# Editing a minibinder against an OmpR family response regulator

The target is a DNA-binding response regulator of the OmpR family from Niveibacterium.

Target sequence: MAKRVLILDPDESIVVSLEFLLHRAGYTVLVADAASSLLDQIVNEAPDVVVLADEQRQGADGFELCRAVCAERPAPPVLMLASRARDADAAKARAVGAADFLAKPFPTRDFLERIARLASEVV

Starting binder sequence: SDAFAYMLLRVLKNLLEMAGSSESGPENWEEIQKLAEEFVEEYPPLYRSRRSRRARRAARRRRRRR

This is the structural model for those sequences.
């Protein structure tokens, strides 16, 4: 069965880019409608990996969304995407429970390798 | 058409930037070209389908509100 990856990023061009890459790599891709519906979609769609941007629209905080996702049972692993490469942001991602962290822009191969690792760790 | 071209170009730019970060050097240009060609081929029919579904949904909502 193909692994399922759910994406929430306010930059539509990033979403289309990652959707294309993930489909090409054999994943089933789900796109979140909005930050406000993310948890409901996780429950309903049961993704194997969640890709979550740190920057969000309308006062949403991507790190707090990650914390909420990680509080779900079962909690899918979260790969956070950051708009900046900062040590403090990587530490914050870990503190809220993110399984991994990548700063934009990132190599295609690096992204796909991390997705594959996280998807294989789901029991 | 303008929205179509804009998104196509933005995605191609993203894909090139993500490929340009590769450590492999010039031998990867063939792979990068193939990736871009695949996206260009896949995106137009998908874009049309998505816009058609949105237009039909909007038309149904407008009729329902009357």
């Amino acid at each position: 069965m193909a692994k399922r990856v759910l994406i929430l990023d306010p930059d539509e061009s990033i979403v289309v880019s990652l959707e294309f890459l993930l489909h090409r790599a054999g994943y089933t891709v789900l796109v979140a409608d909005a930050a406000s519906s993310l948890l409901d979609q996780i429950v309903n769609e049961a993704p194997d990996v969640v890709v979550l941007a740190d920057e969000q629209r309308q006062g949403a905080d991507g790190f707090e969304l990650c914390r909420a996702v990680c509080a779900e049972r079962p909690a899918p692993p979260v790969l956070m995407l950051a708009s900046r490469a900062r040590d403090a942001d990587a530490a914050k991602a870990r503190a809220v429970g993110a399984a991994d962290f990548l700063a934009k822009p990132f190599p295609t191969r690096d992204f796909l390798e991390r997705i594959a690792r996280l998807a294989s760790e789901v029991v | 058409s303008d929205a179509f071209a804009y998104m196509l170009l933005r995605v191609l730019k993203n894909l090139l930037e993500m490929a340009g970060s590769s450590e492999s050097g010039p031998e990867n240009w063939e792979e990068i070209q193939k990736l871009a060609e695949e996206f260009v081929e896949e995106y137009p029919p998908l874009y049309r389908s998505r816009r058609s579904r949105r237009a039909r949904r909007a038309a149904r909502r407008r009729r329902r509100r009357r």

All structures and changes in binding described here are predictions, not measurements.

## The binder's helices against target Ser13 and Phe20

What does N14L do in the binder's first helix? It comes out far behind in the prediction. Asn14 hydrogen-bonds to target Ser13 and Ser17, which leucine's side chain cannot do. Losing those bonds without compensation may be why the variant has no reliable placement.

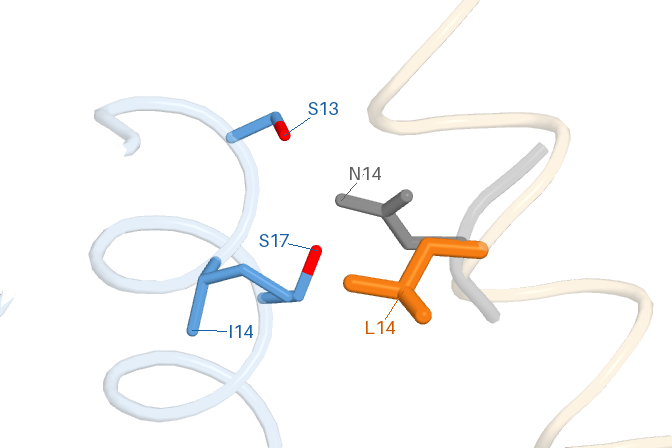
N14L beside target Ser13, Ile14 and Ser17, with the old side chain gray, the new one orange and target residues blue. In every panel, a dashed line is a polar contact in that particular model; the text follows the consensus of the predictions, so the two can differ.

How about L15I with L35Y, one on each helix? The pair is predicted to destabilize the complex greatly. Both leucines rest against target Phe20 and Leu21, a patch that may not accommodate the new shapes, though the variant's uncertain pose cannot confirm this.

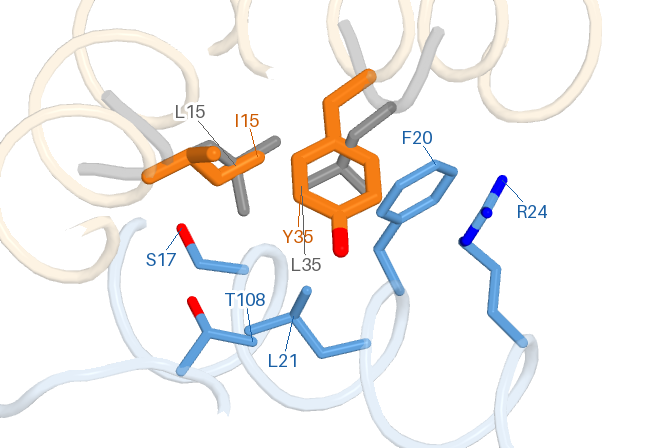
L15I and L35Y near target Phe20, Leu21 and Arg24.

What follows from V11E, M18N, F39W and E42Y? The variant falls far behind in the prediction and docks unconvincingly. One possible cause is placing a charge where binder Val11 meets target Val16.

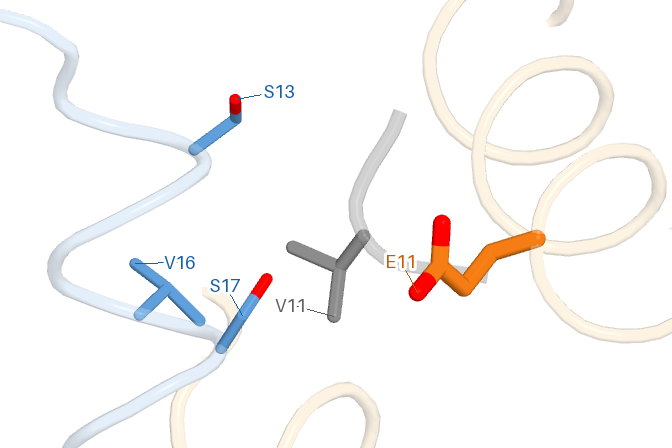
V11E laid onto the earlier pose, with target Ser13, Val16 and Ser17.

And V11T, N14L, S22N and E38D together? They come out ahead in the prediction and become the working design. Binder Leu14 packs against target Ser13 and Ile14, while Thr11 keeps valine's packing and adds a hydrogen bond to that serine. In the binder's loop, Asn22 gains hydrogen bonds to target Thr108 and Arg109, and the shorter Asp38 preserves the salt bridge to target Arg24. The new bonds may offset what N14L costs alone.

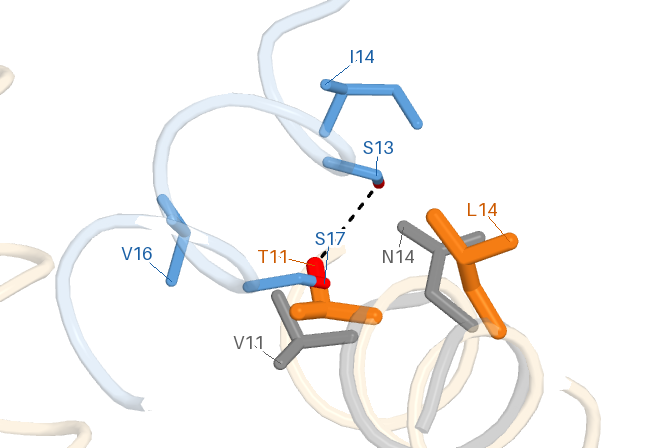
V11T and N14L with target Ser13, Ile14, Val16 and Ser17.

## The loop and the nearby first helix

Does S21L in the loop matter? It is predicted to stabilize the complex and is kept. Binder Ser21 only grazes target Pro107, and the leucine has no lasting partner, so local contacts do not explain the gain. Elsewhere, binder Met7 and Leu46 gain packing with target Val16, while Asn22 loses its bonds to target Thr108.

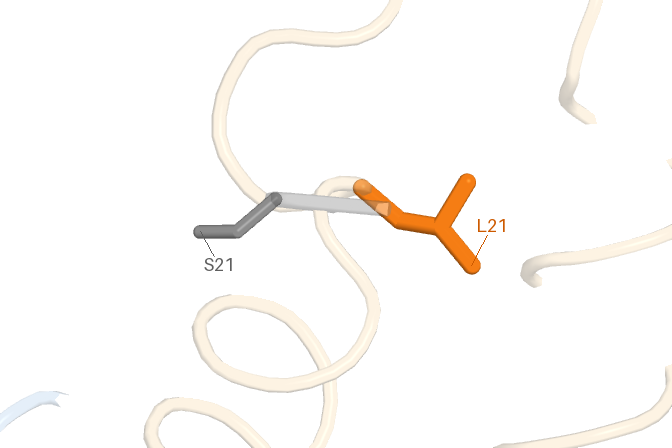
S21L, with the old binder laid onto the new pose.

What does an aromatic ring do in L14F? It puts the variant far behind in the prediction. Phenylalanine still touches target Ile14 but loses leucine's contact with target Ser13, suggesting that the ring fits this spot poorly.

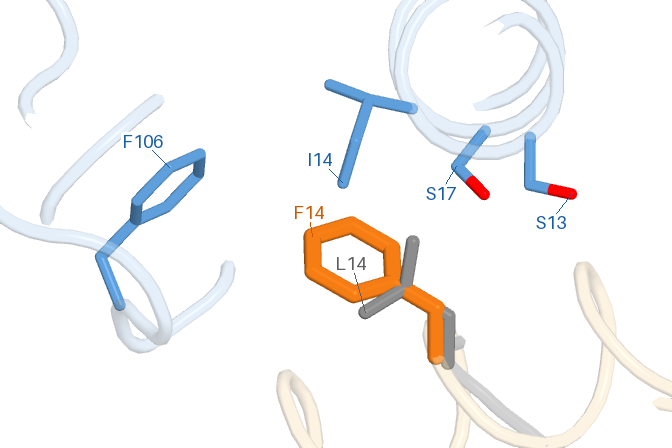
L14F with target Ser13, Ile14, Ser17 and Phe106.

## The second helix and the interface edges

How do L35P and R50L fare? A large destabilization is predicted, with no dependable pose. Proline probably disrupts the helix where binder Leu35 meets target Phe20, and leucine cannot reproduce the salt bridge that binder Arg50 now makes with target Glu12.

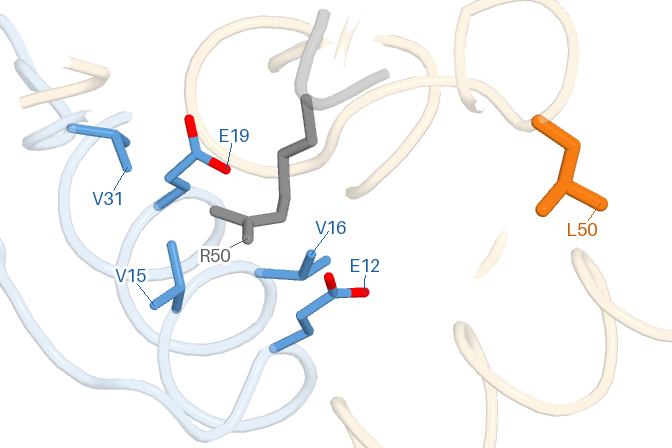
R50L laid onto the earlier pose, near target Glu12, Val15 and Glu19.

What about R54K, which keeps the positive charge? The prediction is about level, and Arg54 stays. Its salt bridge to target Glu12 disappears and lysine finds no stable partner, so this bridge seems dispensable.

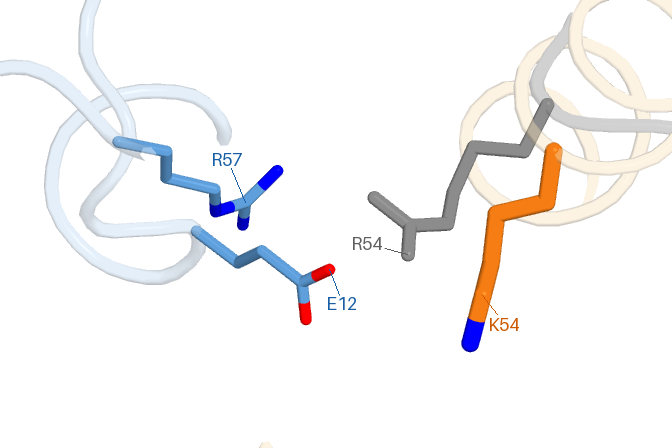
R54K with target Glu12 and Arg57.

Does E17G, in the first helix, shift anything? Predicted binding is essentially unchanged, and the edit is not adopted. Glycine gives up the contact between binder Glu17 and target Pro105, which apparently contributes little.

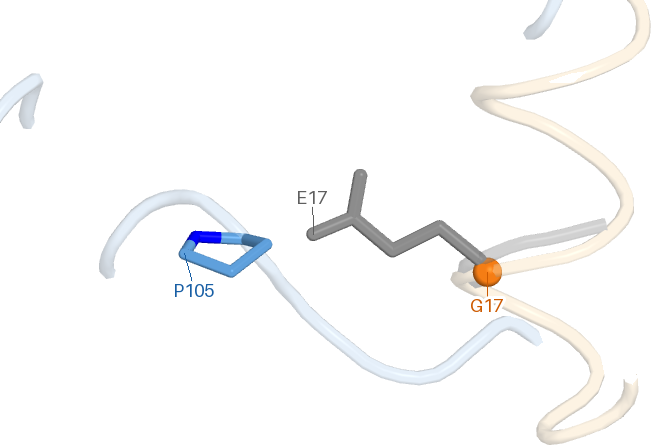
E17G beside target Pro105.

## Around target Glu12

What happens with M7L, early in the first helix? It comes out ahead in the prediction and joins the working design. Methionine lies against target Glu12 and Val16, and leucine against target Glu12 and Ser13. The less flexible side chain may fit better, even though binder Arg10 and Thr11 lose hydrogen bonds to that serine.

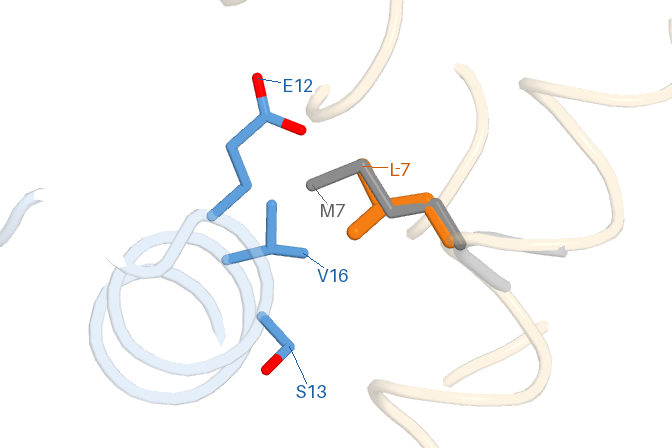
M7L with target Glu12, Ser13 and Val16.

And R50S, on the second helix? It is predicted to destabilize the complex severely. Binder Arg50 both packs against target Glu12 and pairs with its charge, whereas serine does neither. Binder Leu46 also loses target Val16, and binder Arg53 its bridge to target Glu19, so a small residue here may loosen the surrounding interface.

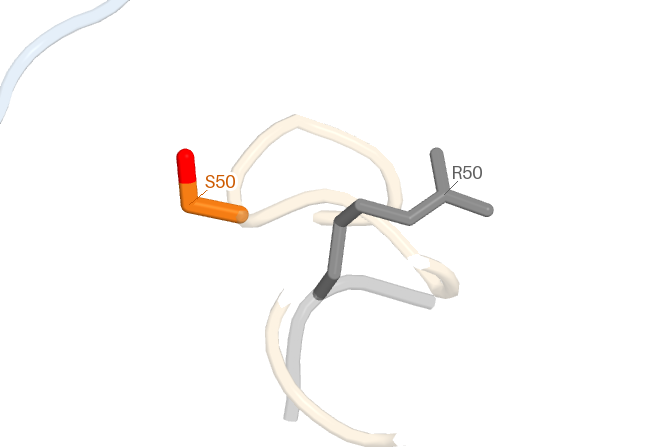
R50S, with the old binder superimposed on the new pose.

## Target Val16, Phe20 and the neighboring loops

Where do A19V, F39Y, R53L and R54N leave the design? Far behind in the prediction, with no trustworthy placement. Tyrosine adds a hydroxyl where binder Phe39 meets target Val16 and Phe20, and the replaced arginines had paired with target Glu19 and Glu12. No single edit can be blamed.

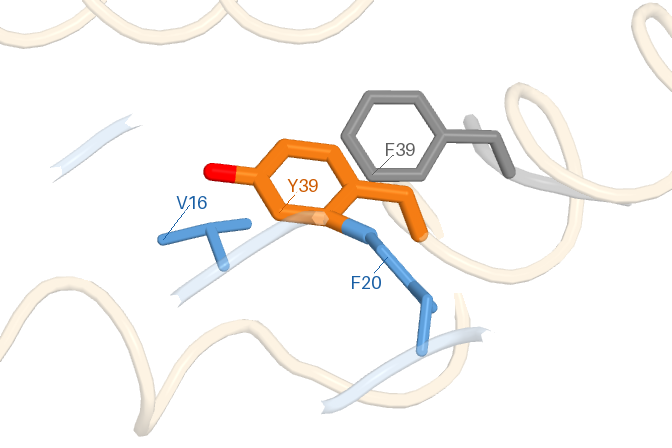
F39Y with target Val16 and Phe20.

What is the effect of M18E with F39L? The complex is predicted to be much less stable, and its geometry is uncertain. Glutamate brings charge to where binder Met18 touches target Phe106, while leucine may cover target Val16 and Phe20 less fully than a ring does.

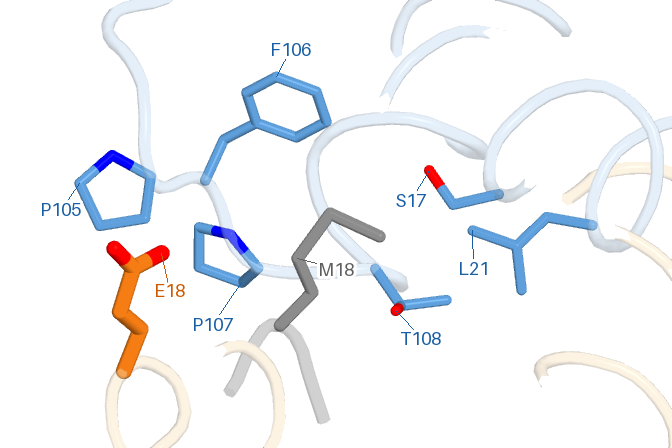
M18E laid onto the earlier pose, near target Leu21, Phe106 and Thr108.

How does the combination of R10Q, A19G, D38N and E42I do? It lands far behind in the prediction, without a settled pose. Neutral amides cannot preserve the salt bridges from binder Arg10 to target Asp11 and from binder Asp38 to target Arg24, and glycine may weaken the first helix.

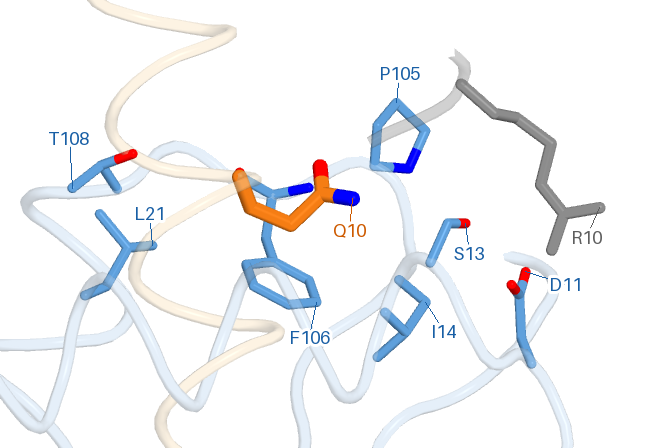
R10Q laid onto the earlier pose, near target Asp11, Ser13 and Ile14.

What of L7N, R10D, E42R and R57Q? These are predicted to destabilize the complex sharply, leaving no credible arrangement. The reversed charges could repel target Asp11 and Arg24, and asparagine may be a poor substitute for binder Leu7's packing.

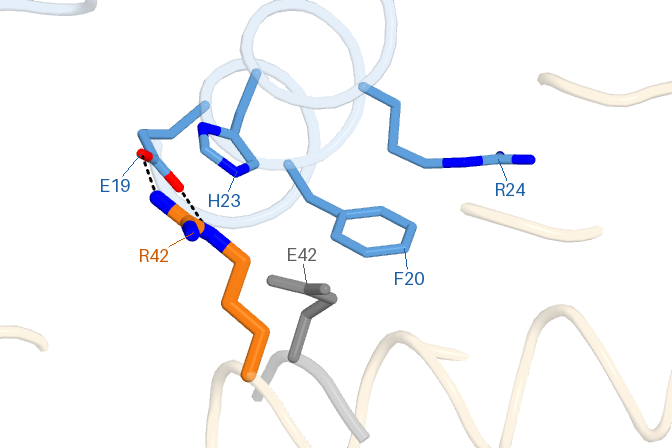
E42R with target Glu19, Phe20, His23 and Arg24.

What results from R10Q, L15Q, E17G and L46A? The variant trails far behind in the prediction and cannot be placed reliably. E17G is neutral alone, so suspicion falls on the rest: removing Arg10's charge, adding polarity against target Phe20 and Leu21, and shortening the leucine that spans target Val16, Glu19 and Phe20.

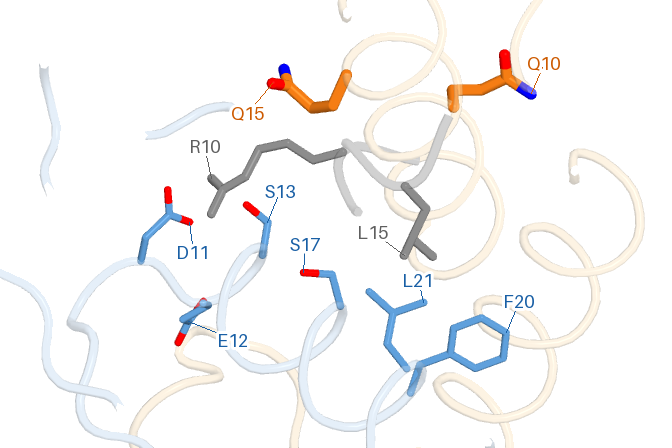
L15Q and R10Q laid onto the earlier pose, near target Asp11, Phe20 and Leu21.

## Binder positions 8 and 50

What do L8F and R50Y do together? They are predicted to stabilize the complex, and both are kept. Position 8 makes no persistent target contact before or after. Tyr50 retains packing against target Glu12, and binder Arg53 picks up a salt bridge to that glutamate. Given serine's result, bulk may matter more than charge at position 50, although neither edit is tested alone.

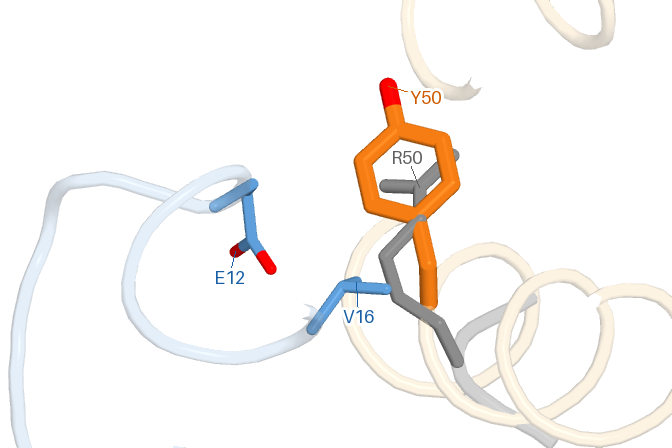
R50Y with target Glu12 and Val16.

## What the target wants across the interface

The best design carries M7L, L8F, V11T, N14L, S21L, S22N, E38D and R50Y. It comes out far ahead of the start in the prediction, with a confidently modelled interface.

Final binder sequence: SDAFAYLFLRTLKLLLEMAGLNESGPENWEEIQKLAEDFVEEYPPLYRSYRSRRARRAARRRRRRR

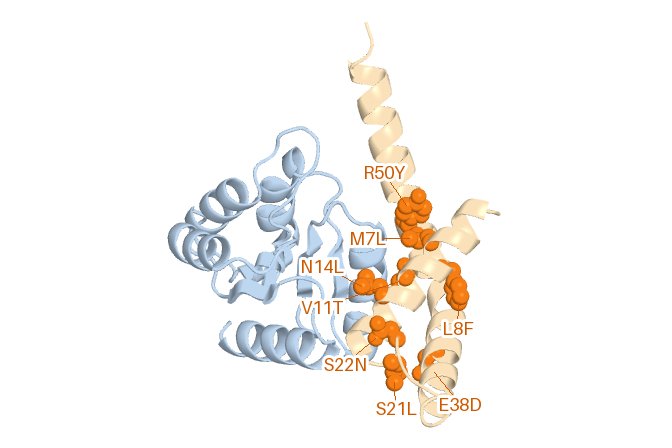
The final complex, with the target pale blue, the binder pale orange and side chains that differ from the start as orange spheres.

The predictions favor hydrophobic cover for target Val16, Phe20 and Leu21, supplied by binder Leu15, Leu35, Phe39 and Leu46, with binder Met18 against target Phe106. Around this core they favor complementary charges: binder Arg10 for target Asp11, binder Asp38 for target Arg24, and binder Arg53 for target Glu12 and Glu19. Most of that evidence comes from combined edits, so individual contributions remain uncertain.

Near target Ser13, the favored binder residues are leucine at 7 and at 14, the latter only in a design that also has Thr11, Asn22 and Asp38. Leucine is also preferred at loop position 21, and position 50 appears to need a large side chain that reaches target Glu12. The predictions argue against phenylalanine at 14 and serine at 50 and, more tentatively, against proline in the second helix, polar replacements in the hydrophobic core, and neutralizing the charges at 10, 38 and 53.